# Shaping a helical minibinder against an ATP-dependent zinc protease

A tryptophan, with its broad indole ring, marks the binding site on this target, an ATP-dependent zinc protease from Pseudomonadota. Nearby strands carry isoleucines, acidic residues and arginines, and a 67-residue minibinder lays two helices across them. All structures here, and all verdicts on whether a mutation helps, harms or preserves binding, come from computation rather than measurement.

Target sequence: MEKKRKRAAGWREWVSLPSIGVGSIKAKLDTGARTSALHAFNIETYWSNGELWARFFVHPYQENDAKEIACDARIEDIRIVSNPGGRRQRRLVIRTDIRLGDETWLIDLSLTDRDEMGFRLLIGRTAMHGNLIVDPDHSYLLGKRKRKKKKKKKKHKLKERKKAKKAKKIKMSKWSRKPTGFARLIT

Starting binder: MPSKEELKEFKEFVELFEEIREEFKEQAKKKGESEKEFKKFLRFFLKLFRRRFDNEELLKEFLKKMQ

Predicted structure:
Amino acid sequence: MEKKRKRAAGWREWVSLPSIGVGSIKAKLDTGARTSALHAFNIETYWSNGELWARFFVHPYQENDAKEIACDARIEDIRIVSNPGGRRQRRLVIRTDIRLGDETWLIDLSLTDRDEMGFRLLIGRTAMHGNLIVDPDHSYLLGKRKRKKKKKKKKHKLKERKKAKKAKKIKMSKWSRKPTGFARLIT
Amino acid sequence: MPSKEELKEFKEFVELFEEIREEFKEQAKKKGESEKEFKKFLRFFLKLFRRRFDNEELLKEFLKKMQ
């Protein structure tokens, strides 16, 4: 099969990012953006085997931040962008797979610390090229929200989350979330 | 002959490279990383250079900085 037919997607879809452990996330199909973008938290860079990696967190559900996914990915590109205040900042780009419905393909995905009006993920033109057309009249044509399911990849991610969890534990106590698992009973 | 805008972009790219090189060197001291890993770092930045620039004089200048 030499030529694949493009699938019609709604203007928003539920997708997964399997290689970084994101099992379900709502995405906007954004024809105004060239490169796909993921809203990520606590973006850090580190070196491993002479390669530059990104470590970051994803909150895949907009209605609460109780679910947090620790992610690691090799950096494919670094761009310099100007913030609204004119300050320079690094924009990291990873290459990862995206799954929509029963198809999976590679995309470039920029990491940003800003959300886009209720979407953690924007699917840009480079990800759509050869794969999707957009039907602005519909939602969730190809991808449905996945219910809470047992996550097969969670065991592999637990080791890396131990390191991030120590730093996150301190950070979460500052966010006024009640640490009911905090070891002290108040009398 | 690079344009004024291309020279500005190149200057920013070199600043990025130098910042990240120092971060890499600092981490490499802590971990005892080898010359082979530093070569991978340099190849990564050469790839980034080729994505942004198509100018022989800028390439020569960047290669000089990489040494």

The starting binder is the first lead. Each trial mutates the current lead and is compared with it.

## Trial 1: L16M

L16M, in the first helix, leaves predicted binding about the same. Leucine lies against target I78 and R90, while methionine keeps only I78, which may be sufficient here. The lead is unchanged.

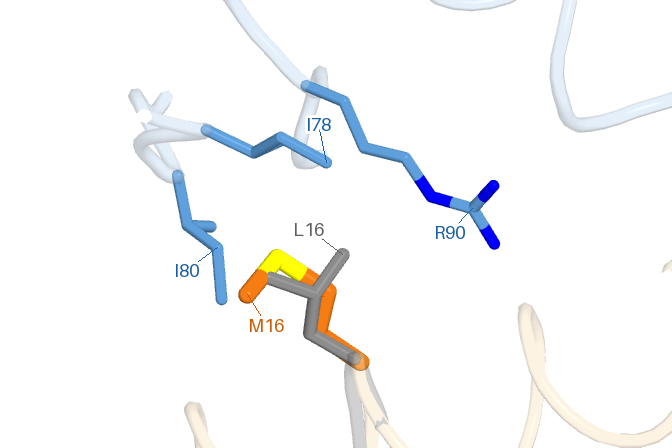
L16M near target I78, I80 and R90, with the old side chain gray, the new one orange and target residues blue. Each close-up shows one of several predicted models, with close polar atoms joined by dashes; the text counts only contacts that most of the models share.

## Trial 2: R51P

With R51P, in the second helix, predicted binding is weaker. Arginine forms salt bridges with target E76 and D77 and hydrogen-bonds to the E76 backbone. Proline makes no lasting contact and may also distort the helix.

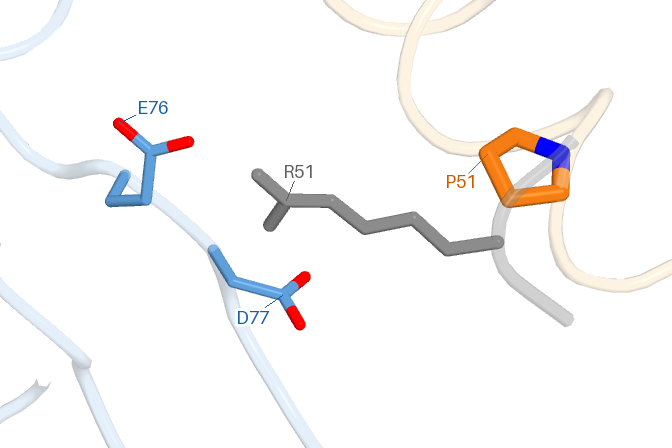
R51P beside target E76 and D77.

## Trial 3: E37Q

E37Q makes little difference to predicted affinity and is not kept. Both side chains rest on the target's N49–G50 loop, suggesting that glutamate's charge contributes little.

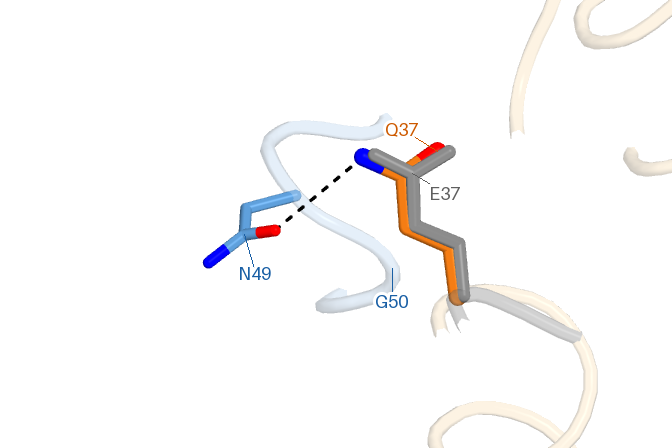
E37Q at target N49 and G50.

## Trial 4: I20H

Predicted binding holds steady with I20H. Isoleucine touches target W47 and R90, whereas histidine touches W47 and L52. The binder shifts, bringing its E23 and F45 against W47, which may offset the lost contact. The lead stays.

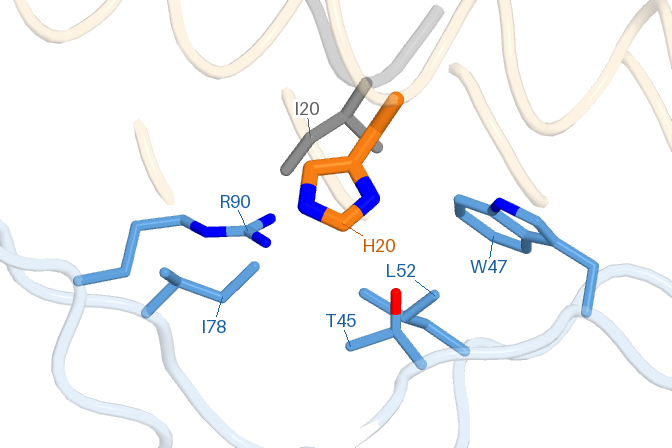
I20H among target W47, L52, I78 and R90.

## Trial 5: F24K/E37Q/R52V

F24K/E37Q/R52V makes predicted binding much weaker. No reliable bound structure emerges. In the lead, F24 lies on target W47, while R52 pairs with target D77 and hydrogen-bonds to the I78 backbone. Since E37Q alone is neutral, suspicion falls on the other two mutations.

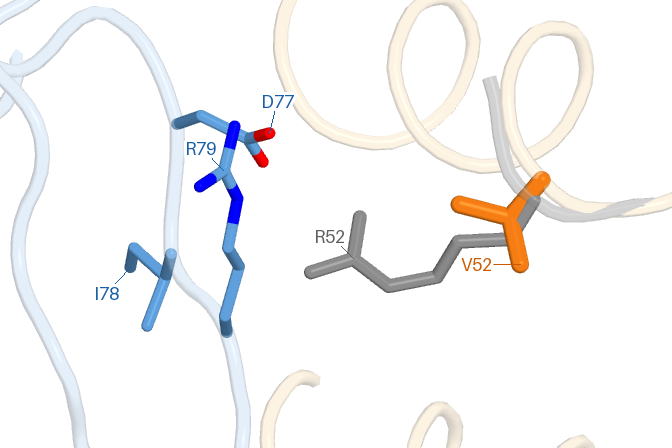
R52V laid onto the lead's pose, near target D77, I78 and R79.

## Trial 6: I20L

Predicted affinity increases greatly with I20L. Leucine retains target W47 and R90 and also reaches I78, while binder E19 gains a salt bridge to target R88. Branching one carbon farther from the backbone probably lets the side chain fit better between these hydrophobic residues. This variant becomes the current lead.

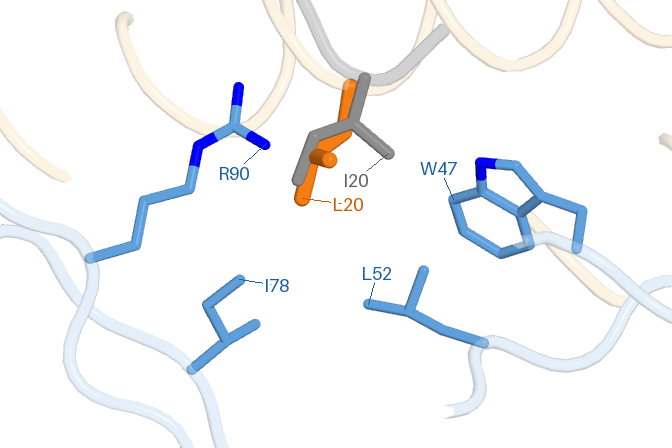
I20L among target W47, L52, I78 and R90.

## Trial 7: E37R

E37R sharply decreases predicted affinity. Glutamate touches target N49 and G50, but arginine keeps only N49, and binder R52 loses its packing against target R79. A long, positive side chain seems ill suited to this loop.

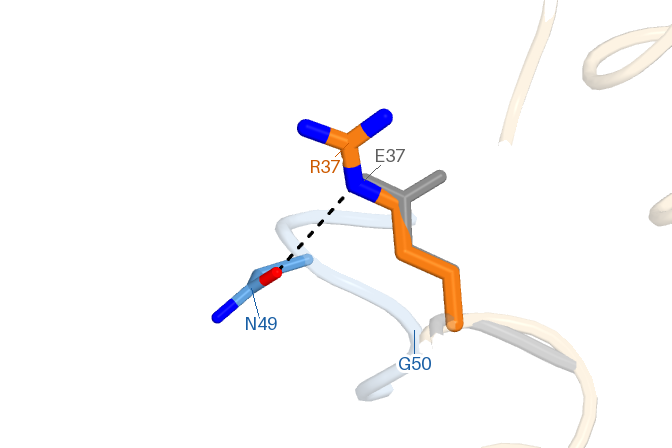
E37R at target N49 and G50.

## Trial 8: E37D

Predicted binding is stronger with E37D, which joins L20 in the current lead. Aspartate touches the same target N49 and G50, so the contacts do not explain the gain. Its shorter side chain may simply settle more easily.

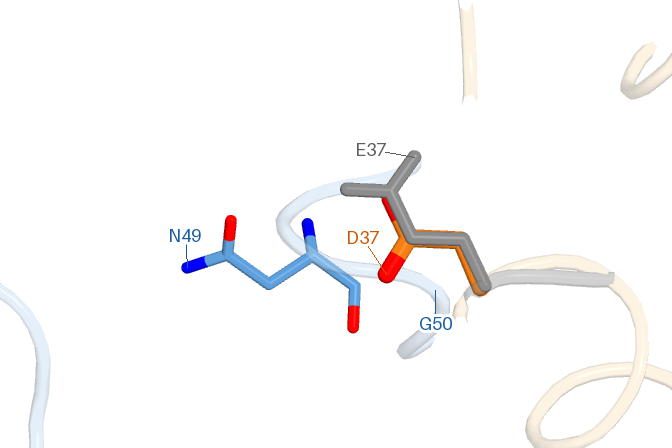
E37D at target N49 and G50.

## Trial 9: E15K/L16M/L48F

For E15K/L16M/L48F, predicted binding is far weaker. Position 15 loses target I80 and its salt bridge to R88. M16 keeps target I78 but trades R79 and I80 for R90, and F48 adds I78 to its D77 contact. The binder moves, breaking the salt bridges from its E19 and E23. No single mutation can be assigned the loss.

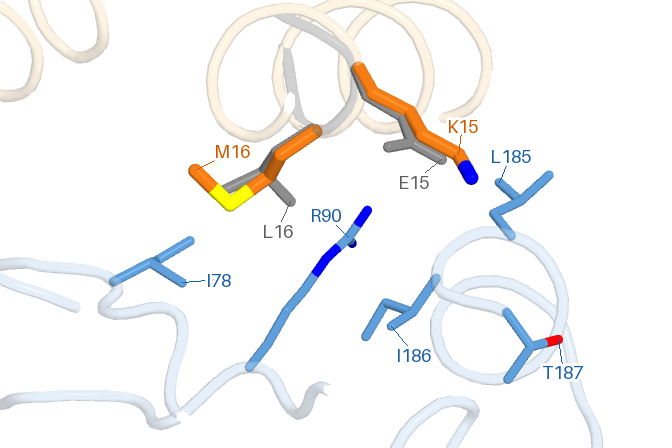
L16M and E15K with target I78, R90 and L185–T187.

## Trial 10: R52N

R52N produces a large decrease in predicted affinity. Arginine engages target D77, the I78 backbone and R79, whereas asparagine finds no stable partner. The binder shifts, and its L16 and L20 lose packing along that strand, suggesting that R52 anchors this pose.

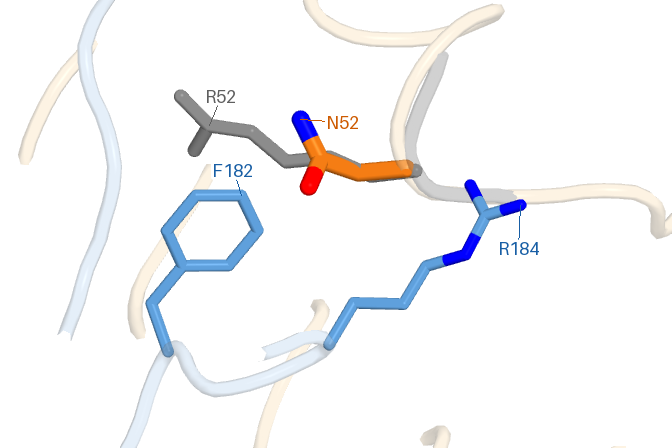
R52N with target F182 and R184.

## Trial 11: E15K

E15K alone weakens predicted binding. Lysine replaces the salt bridge to target R88 with a close approach of like charges, a likely source of repulsion. Binder E12 takes over the bridge, but L20 loses target I78. The milder loss than in trial 9 suggests that the other mutations added to the damage there.

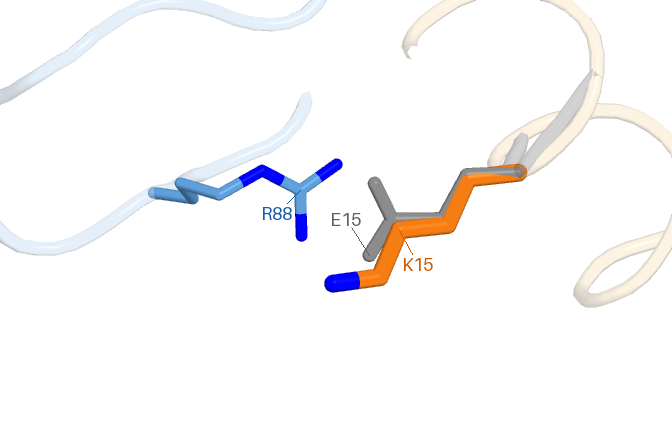
E15K beside target R88.

## Trial 12: L16F/E23W/Q27L

Predicted affinity decreases steeply with L16F/E23W/Q27L. F16 trades target R79 for R90. W23 gives up the R90 salt bridge and lies against target T180–F182 and L185, while L27 cannot make glutamine's hydrogen bond to the W47 backbone. In the shifted pose, binder L20 leaves W47 and D37 leaves its loop. The new packing apparently fails to compensate.

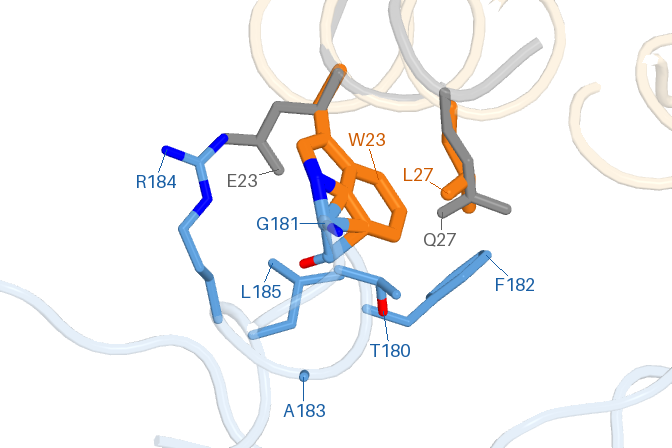
E23W and Q27L near target T180–L185.

## Trial 13: D37T/F41Q/R52W

D37T/F41Q/R52W gives weaker predicted binding. T37 stays on the target loop, and Q41 keeps target W47 while adding a backbone hydrogen bond to G50. W52, however, retains none of arginine's contacts. The binder repositions and its L16 loses target R79 and I80, echoing trial 10, though the mutations' effects cannot be separated.

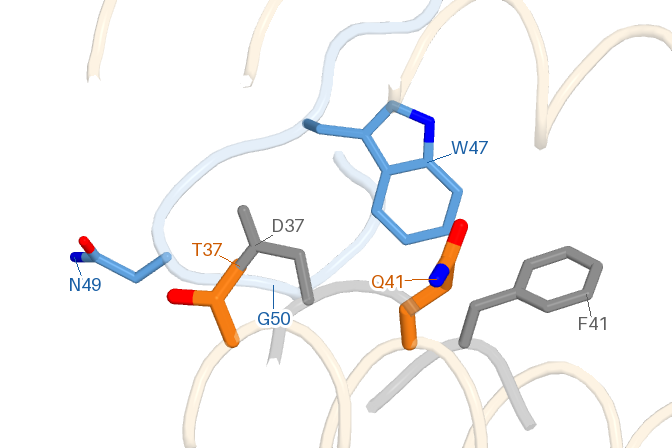
D37T and F41Q near target W47, N49 and G50.

## Trial 14: E9Y/L20I/R51N

With E9Y/L20I/R51N, predicted binding is much weaker. E9 only grazes target R79, and tyrosine makes no lasting contact. I20 trades target I78 for R90, and N51 loses E76 and D77. Trials 6 and 2 suggest that both of these latter changes contribute.

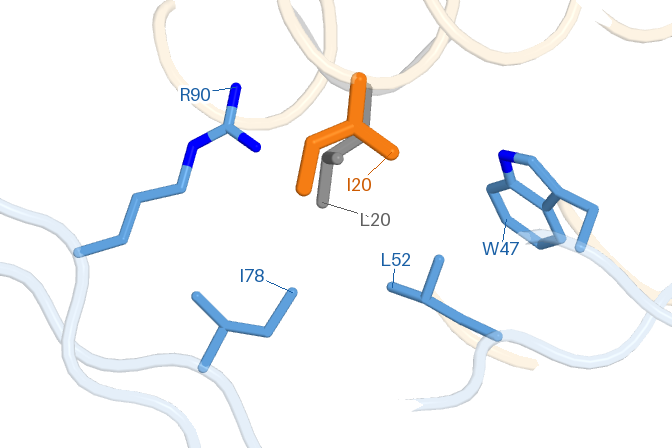
L20I among target W47, L52, I78 and R90.

## Trial 15: L16F/D37E/L48Q

Predicted affinity decreases markedly for L16F/D37E/L48Q. The complex is too uncertain to show new contacts. The mutations enlarge the residue facing target I78–I80, undo trial 8, and replace a leucine that rests on target D77 with a polar side chain. Any of these could contribute.

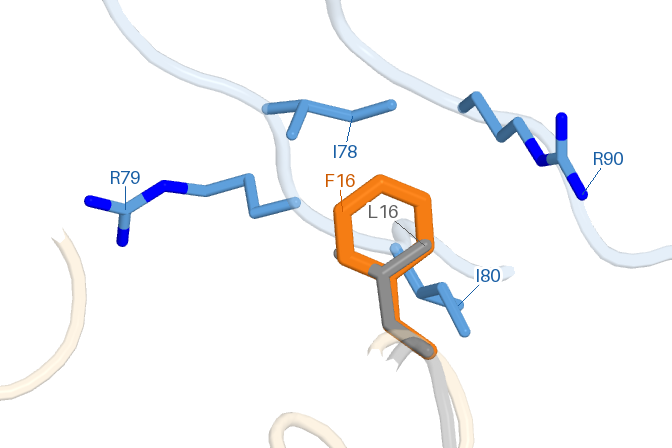
L16F laid onto the lead's pose, near target I78–I80 and R90.

## Trial 16: K36E

K36E leaves predicted affinity essentially unchanged and is not adopted. Neither side chain, on the second helix, holds on to the target, which probably explains why charge reversal is tolerated.

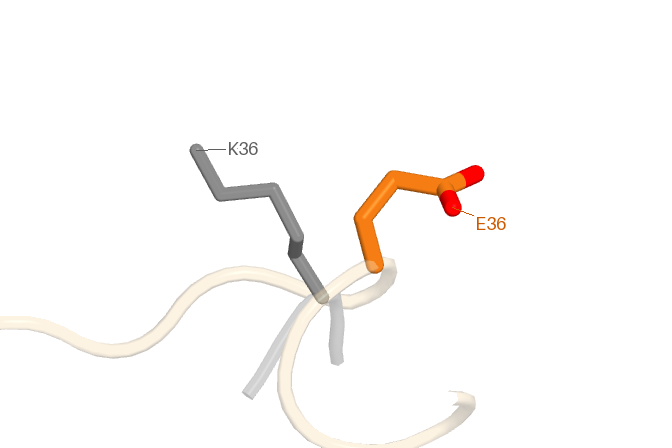
K36E, with no target residue close enough to draw.

## Trial 17: E15R/L16G/R52W

E15R/L16G/R52W greatly weakens predicted binding. No dependable pose is found. Judging from the lead, R15 would face the like charge of target R88, glycine would remove the packing on I78–I80, and tryptophan could not form a salt bridge with D77. Their separate shares are unknown.

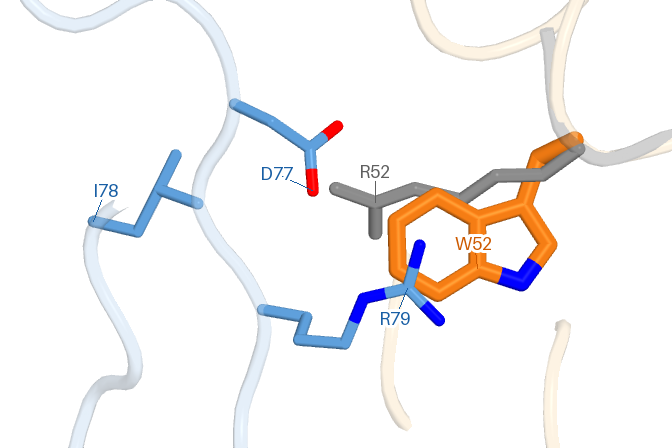
R52W laid onto the lead's pose, near target D77, I78 and R79.

## Trial 18: E23Q/R51H/R52N

Predicted affinity increases with E23Q/R51H/R52N, and all three are kept. The binder adopts a shifted pose. Q23 exchanges the salt bridge to target R90 for hydrogen bonds to T45 and W47, and touches G181. H51 replaces arginine's salt bridges with a hydrogen bond to target D77. N52 hydrogen-bonds to the backbone of target I78 and I80, and binder E5 now pairs with R88.

R52N alone was very costly, so its value evidently depends on its companions. The gain belongs to the combination.

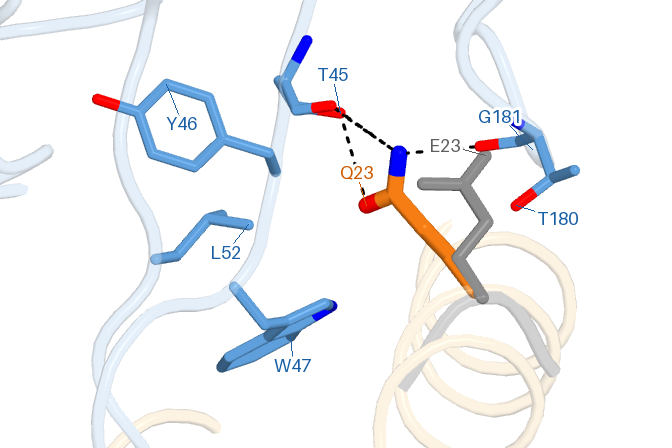
E23Q near target T45, Y46, W47 and G181.

## The final design

The best design is I20L/E23Q/E37D/R51H/R52N. Its predicted binding is far stronger than that of the starting binder, and its interface is modelled with confidence.

Final binder: MPSKEELKEFKEFVELFEELREQFKEQAKKKGESEKDFKKFLRFFLKLFRHNFDNEELLKEFLKKMQ

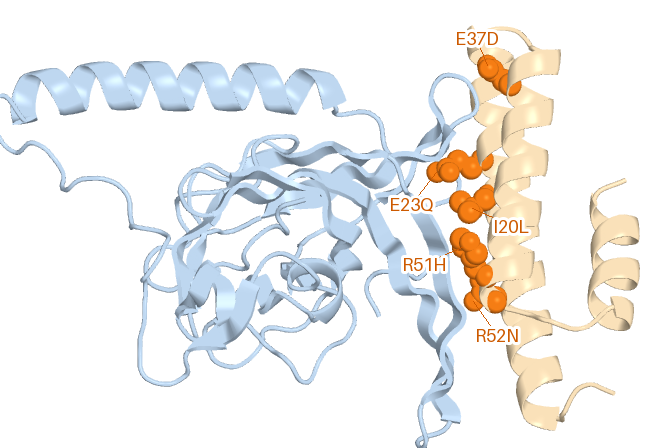
The final complex, with the target pale blue, the binder pale orange and the mutated side chains as orange spheres.

## What the target wants from a binder

The predictions favor hydrophobic cover for target W47, L52, I78 and I80. In the final design, binder F24, F41 and F45 surround the tryptophan, L20 and F44 meet L52, L16 and L48 meet I78, and F13 meets I80. The clearest preference is for leucine over isoleucine at binder position 20.

Around this core they favor polar side chains: Q23 and Q27 hydrogen-bonding near target W47, a short aspartate at 37 against the N49–G50 loop, and binder glutamates 5, 12, 15 and 19 facing target R88, R90 and R184. Along target E76–I80, binder positions 51 and 52 work either as arginines or, together with Q23, as histidine and asparagine.

They disfavor positive charge at binder positions 15 and 37, proline at 51, and asparagine at 52 on its own. Large aromatic substitutions at 16, 23, 48 and 52 also fare poorly, although these are tested only in combinations.